# Minibinder substitutions against kinase-associated lipoprotein B

The target was kinase-associated lipoprotein B from Bacillaceae.

Target sequence: MKGDGVILAEWVRATYKTGVYVGKLLDRNEQQNRALVEVKAVLKHPIQGDLHNPKEADVPLFHQRKALAQNEKAWVPLSSLKAFQDPIPDYKESLKHALQTQISSLVNDSSEWAKKSIERLRECEKEYNLS

Starting binder sequence: SLSFKAFVRQQKRIFKRLNDLILRKAKASGSPALIARAAELIMLSQQLFDDAQEVLDKGFEADPKIDAAMRADFERFRAEIRAFARSI

Predicted structure:
Amino acid sequence: MKGDGVILAEWVRATYKTGVYVGKLLDRNEQQNRALVEVKAVLKHPIQGDLHNPKEADVPLFHQRKALAQNEKAWVPLSSLKAFQDPIPDYKESLKHALQTQISSLVNDSSEWAKKSIERLRECEKEYNLS
Amino acid sequence: SLSFKAFVRQQKRIFKRLNDLILRKAKASGSPALIARAAELIMLSQQLFDDAQEVLDKGFEADPKIDAAMRADFERFRAEIRAFARSI
């Protein structure tokens, strides 16, 4: 029965680490509980910093985390998959929107964590070279 | 004791067993919520190993504060996974 949590759609919404993407479902590995997805758009930009010390600014290394590139392939948890039925967004526009949305969510947060996160996101913005 | 590189290699073996265990127990429970939580913990462990690989690639483990913090993160998260395994 296709409703038993098996995703048969060509296009999926998937979570990879802290980012959320739209992509093409290329393969499925039920034994390892993961699927291979080719990225076509970014819905949510990855969270910055030390994910094992969430919202902590005073960490030895505050990691920069870039979104997956267009057409990059990643193994994602099967449990994160949902069929994606909307028009597929343009990759660059979706990346720009996801990045700005995350920055906007942080600008009124005065915490040092938020300030460092914005710094890393601005560095990502430069590296993406979005016009 | 172990270099940071050897430590990370040892942690990969330990986390493989723990991640397999929590996924198996969560699936046996039949609970979609527990399966989703197990998958989340597995993803976070993968992120920790990615972070460790960046440290190794850039030589950051030469800084004893970074070395110590990374080792503590592994130990803390390992304990968290074991606590989850006991809870299910």

All structures and outcomes here were predicted rather than measured, so real binding may differ.

## 1. F to N at position 77

Changing F to N at position 77, in the binder's helix 3, left predicted binding about the same. The phenylalanine had rested against target H52, which the smaller asparagine only grazed. Binder L44 came to pack against that histidine, perhaps making up the loss. The starting design remained the parent, the best design so far and the basis for the next step.

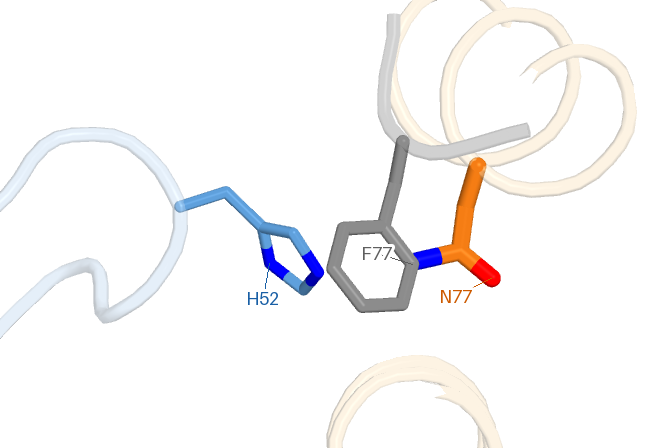
F to N at position 77 beside target H52, with the old side chain gray, the new one orange and target residues blue. Throughout, dashed lines are the polar contacts of just the one model drawn; the text counts only contacts that most of the models share.

## 2. L to N at position 48

The substitution of L to N at position 48, in helix 2, was expected to have little effect on affinity. Leucine had only brushed target H52, whereas asparagine formed a hydrogen bond to it. The new bond may have done no more than repay the cost of taking the amide out of water. The parent kept L48.

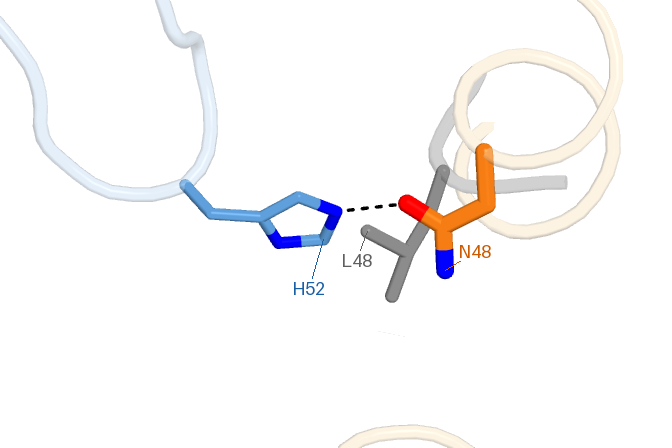
L to N at position 48, shown with target H52.

## 3. S to R at position 45

With S to R at position 45, the design was predicted to bind worse. This helix 2 serine had made no consistent contact with the target, and the variant could not be placed reliably in the complex, so contacts did not explain the result. Serine stayed.

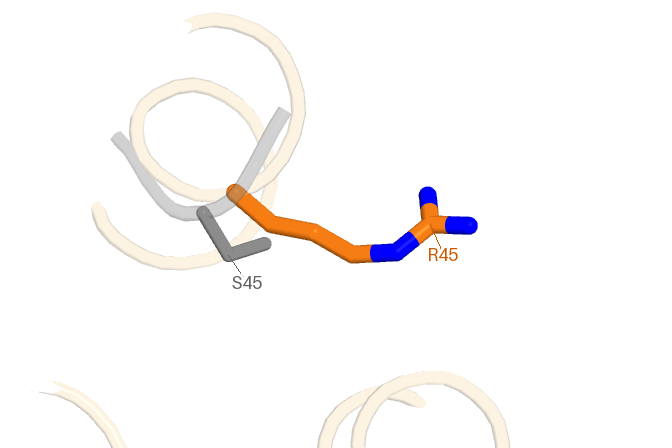
S to R at position 45, with the variant overlaid on the parent's pose and no target residue near enough to draw.

## 4. Q to T at position 47

Q to T at position 47, in helix 2, was predicted to improve binding. Glutamine had lain against target K17 and L51. Threonine preserved that packing and added a hydrogen bond to target H52. Its hydroxyl sits close to the backbone, which probably suited the nearby histidine better than glutamine's more distant amide. This variant became the parent.

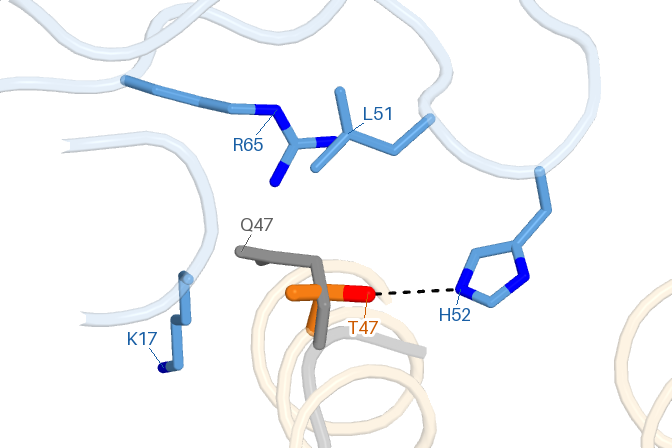
Q to T at position 47 among target K17, L51, H52 and R65.

## 5. A to M at position 36

Affinity was expected to fall with A to M at position 36, in helix 2. Alanine had been in marginal contact with target S79, and methionine, despite its reach, found no stable partner on the target. The substitution may simply have left a larger hydrophobic group exposed, and it was not kept.

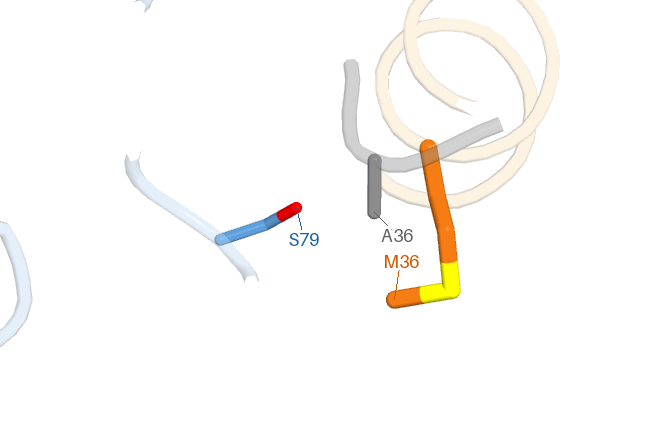
A to M at position 36, shown with target S79.

## 6. F to Y at position 77

Changing F to Y at position 77 was predicted to impair binding. Either ring packed against target H52, but with tyrosine the histidine lost its hydrogen bonds to binder T47 and to the backbone of binder L44. Making room for the added hydroxyl may have shifted it relative to helix 2. The parent retained F77.

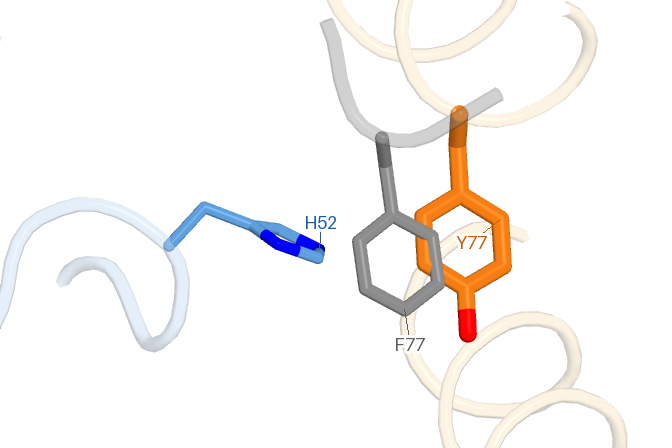
F to Y at position 77 next to target H52.

## 7. D to E at position 50

The variant with D to E at position 50, in helix 2, was predicted to bind worse. Glutamate maintained the aspartate's salt bridge with target K17 and gained a hydrogen bond to target Y16. However, binder M43 lost its packing against target Y16 and P77, and binder T47 lost its hydrogen bond to target H52. With the charge unchanged, the extra length probably disturbed these neighbours. Aspartate stayed.

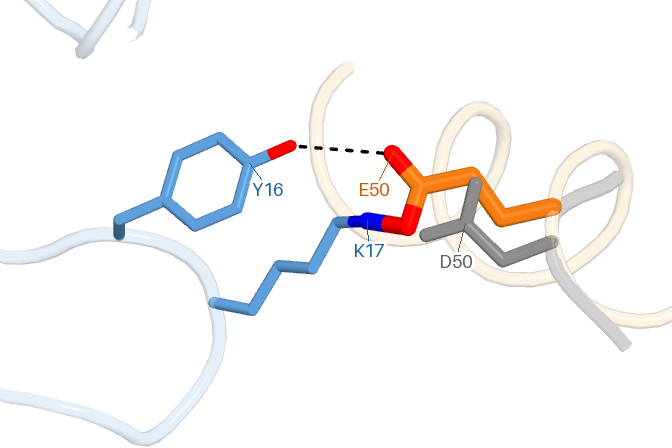
D to E at binder position 50, with target Y16 and K17.

## 8. L to R at position 23

L to R at position 23, in helix 1, was expected to reduce affinity. Like leucine, arginine leaned against target Q32, but it also brought a positive charge close to target R34. Binder M43 lost contact with target Y16, while binder E54 gained packing against target H63 and a hydrogen bond to the backbone of target Q64. Repulsion and lost packing apparently outweighed those gains, and L23 was retained.

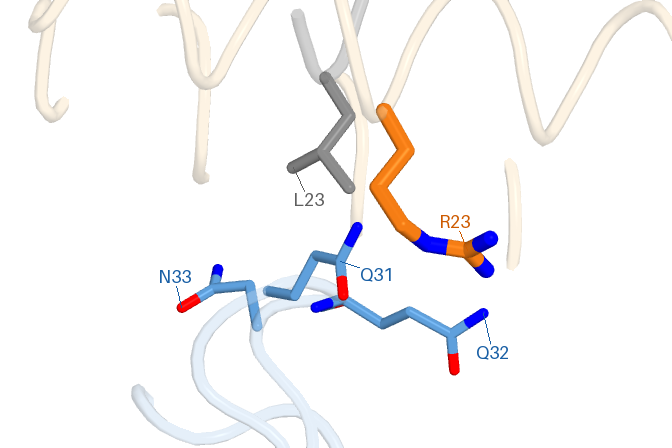
L to R at position 23 near target Q31, Q32 and N33.

## 9. I to T at position 66

Predicted binding hardly changed with I to T at position 66, in helix 3. Isoleucine had packed against target P60, which threonine scarcely reached, and F60 in the binder's loop lost contact with target L61. This hydrophobic packing therefore seemed to contribute little in this parent, which remained unchanged.

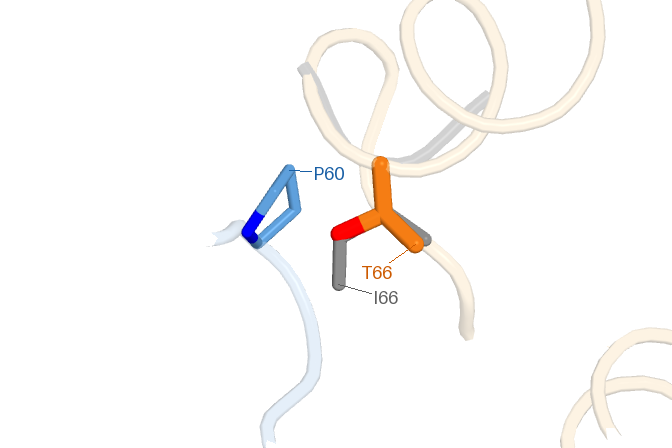
I to T at position 66 beside target P60.

## 10. K to Y at position 65

The substitution of K to Y at position 65, in helix 3, was predicted to impair binding. Lysine had only skimmed target P60. Tyrosine settled against the proline, but binder I66 lost its own contact there, and binder L44 gained packing against target H52. Since weaker packing at position 66 had been tolerated in step 9, this exchange did not clearly explain the result. Lysine stayed.

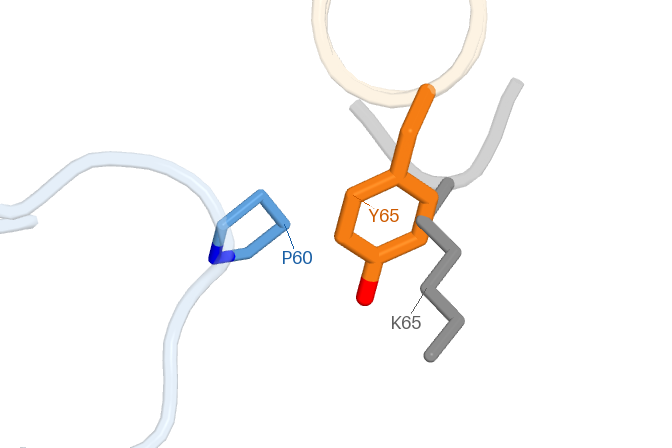
K to Y at position 65, shown with target P60.

## 11. A to E at position 39

A to E at position 39, in helix 2, was expected to enhance affinity greatly. Alanine had touched only target P77. Glutamate packed against target N33, P77 and S79, hydrogen-bonding to N33 and to both the side chain and backbone of S79. Elsewhere, binder K27 gained packing and a hydrogen bond with target N33, and binder R76 bonded to target N53.

A carboxylate is a good acceptor for amide and hydroxyl donors, and glutamate probably had the length to reach a polar patch that alanine had left unused. This variant became the parent, carrying both T47 and E39.

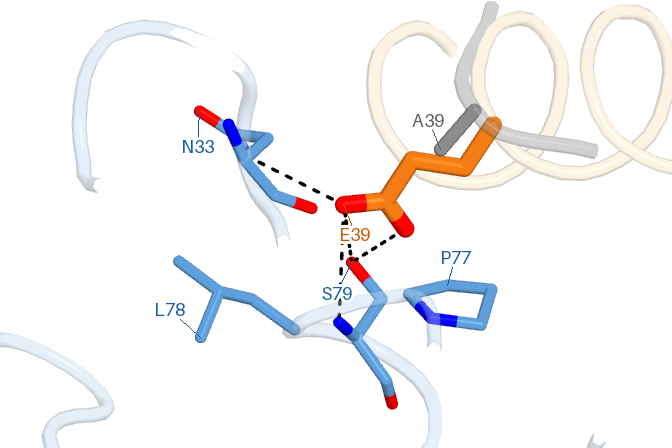
A to E at position 39 among target N33, P77, L78 and S79.

## 12. D to Y at position 73

With D to Y at position 73, in helix 3, the design was predicted to bind far worse. Aspartate had hydrogen-bonded to target N53 while lying near the like charge of target D50. Tyrosine bonded to both and packed against the target aspartate. Yet binder R76 lost its bond to target N53, and binder E39 lost its packing and backbone hydrogen bond with target S79. The bulky ring may have gained local contacts by displacing the binder as a whole. It was not kept.

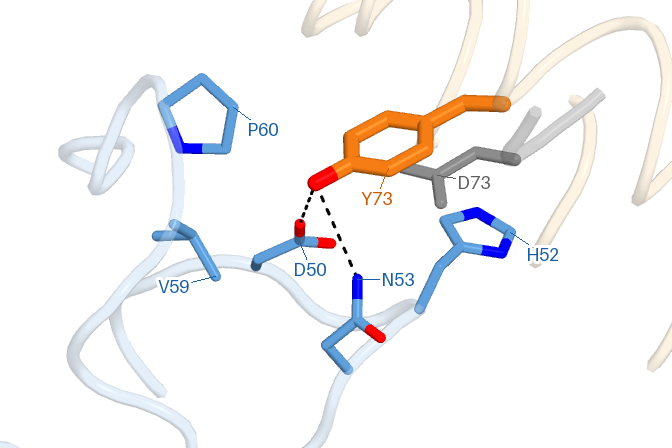
D to Y at position 73, with target D50, H52, N53, V59 and P60.

## 13. F to Y at position 77

Repeated in the parent containing E39, F to Y at position 77 was predicted to impair binding severely. Tyrosine kept the ring's packing against target H52 and this time hydrogen-bonded to it. However, binder K27 lost its bonds to target N33 and the backbone of target Q31, and binder E39 came away from target P77. As in step 6, the hydroxyl seemed to fit only at the expense of other contacts. F77 stayed.

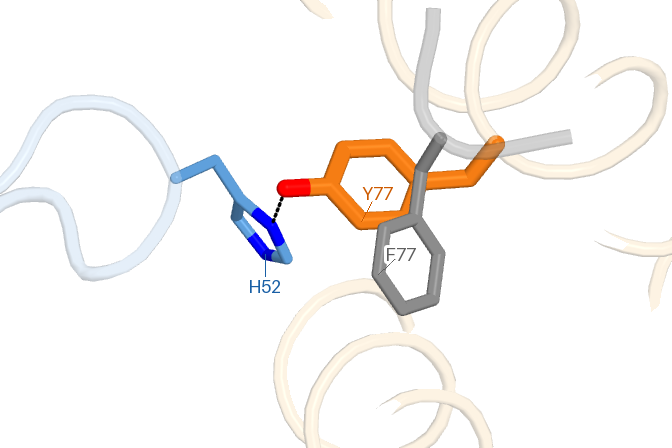
F to Y at position 77, shown with target H52.

## 14. D to T at position 73

Lower affinity was expected from D to T at position 73. Threonine removed the like charge near target D50 and packed against target H52, but gave up the hydrogen bond to target N53. Binder K27 lost its bond to target N33, and binder E39 again lost its packing and backbone bond with target S79.

Bulk alone could not explain the losses with both tyrosine and threonine. Aspartate may have helped set the binder's orientation despite the nearby negative charge, and it remained in the parent.

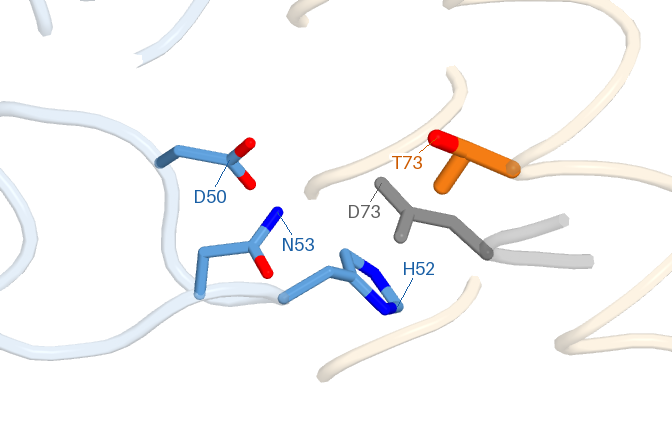
D to T at position 73 near target D50, H52 and N53.

## 15. A to M at position 69

Changing A to M at position 69, in helix 3, made no appreciable difference to predicted binding. Methionine sat against target P60 as alanine had, without gaining another partner. Added hydrophobic bulk appeared to be tolerated but unhelpful here, and the substitution was not carried forward.

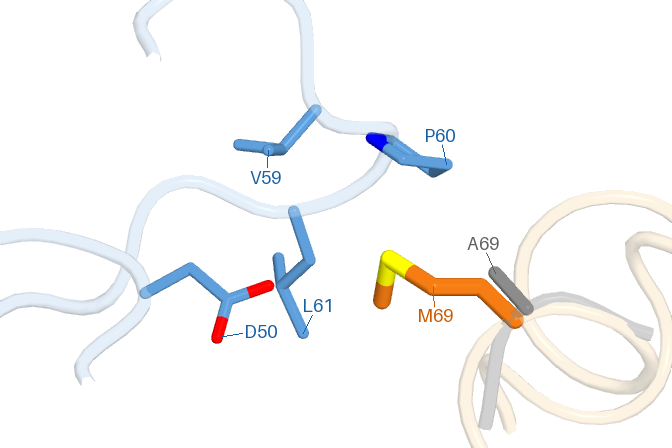
A to M at position 69, with target D50, V59, P60 and L61.

## 16. M to E at position 43

The variant with M to E at position 43, in helix 2, was predicted to bind about as well as the parent. Glutamate reproduced methionine's packing against target Y16, K17 and P77 and added a hydrogen bond to the backbone of K17. The cost of partly burying a charge may have cancelled that gain. The parent kept M43.

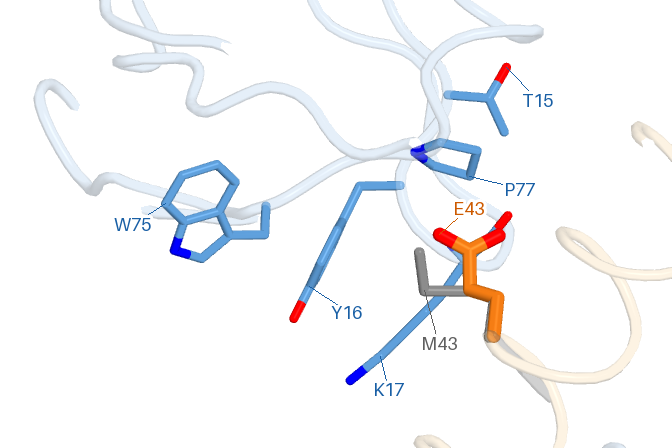
M to E at position 43 among target T15, Y16, K17, W75 and P77.

## 17. A to H at position 69

A to H at position 69 was expected to enhance affinity. Histidine retained alanine's contact with target P60, extended the packing to target V59 and hydrogen-bonded to target D50. Binder I66 also gained contact with target L61. Because methionine had made no difference, the benefit probably came from the ring's shape and hydrogen bonding more than from size alone. This variant became the parent.

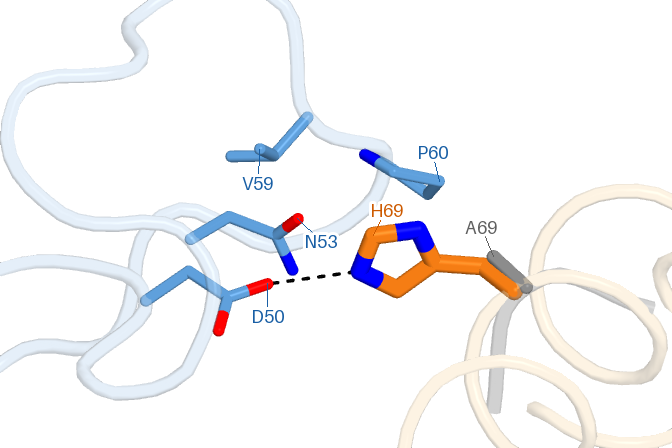
A to H at position 69, with target D50, N53, V59 and P60.

## 18. E to G at position 54

Predicted affinity stayed roughly level after E to G at position 54, in helix 2. Glutamate had hydrogen-bonded to target H63, whereas glycine made no lasting contact with the target. That bond seemed dispensable, perhaps because water could replace it. The substitution was not carried forward.

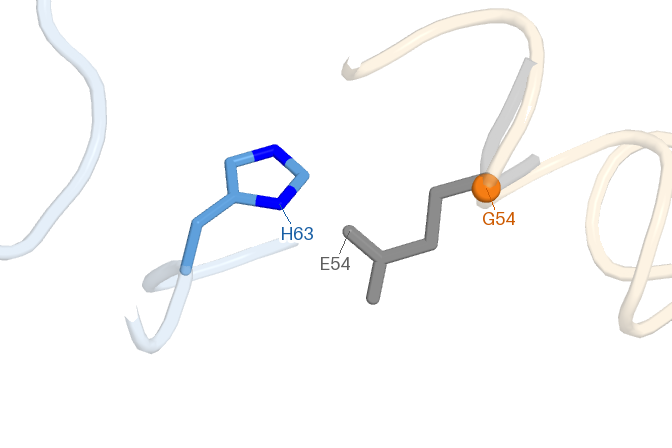
E to G at position 54 beside target H63.

## Final design

The best design overall came from step 17 and combined A to E at position 39, Q to T at position 47 and A to H at position 69. It was predicted to bind far better than the starting design, and its interface was modelled with confidence.

Final binder sequence: SLSFKAFVRQQKRIFKRLNDLILRKAKASGSPALIARAEELIMLSQTLFDDAQEVLDKGFEADPKIDAHMRADFERFRAEIRAFARSI

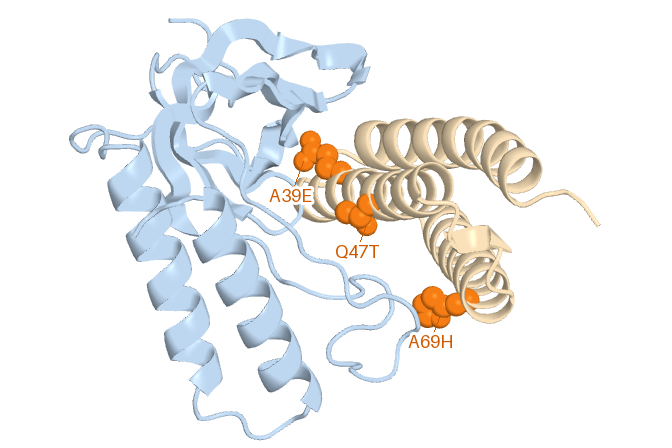
The whole final complex, with the target pale blue, the binder pale orange and the side chains that differ from the start as orange spheres.

## What the target wants from a binder

Along binder helix 2, the predictions favored glutamate at position 39 for target N33 and S79, the largest gain of the series, and a short polar side chain, threonine, at position 47 for target H52. At binder position 50, aspartate was preferred to glutamate opposite target K17. Position 43 accepted either methionine or glutamate to cover target Y16, K17 and P77.

On helix 3, they favored histidine at position 69 to span target D50, V59 and P60, aspartate at position 73 for target N53, and phenylalanine over tyrosine at position 77 beside target H52. On helix 1, leucine at position 23 was preferred to arginine. Binder K27, D51 and R76 made polar contacts with target N33, R65 and N53, respectively, but were never varied. Positions 48, 54 and 66 tolerated the substitutions tried, as position 77 did asparagine in the starting design.

The predictions argued against a positive charge near target R34, and against methionine at position 36, arginine at 45 and tyrosine at 65, where the original residues had little or no target contact. They also disfavored substitutions that gained a local contact while loosening the hydrogen bonds around target H52, N33 or S79.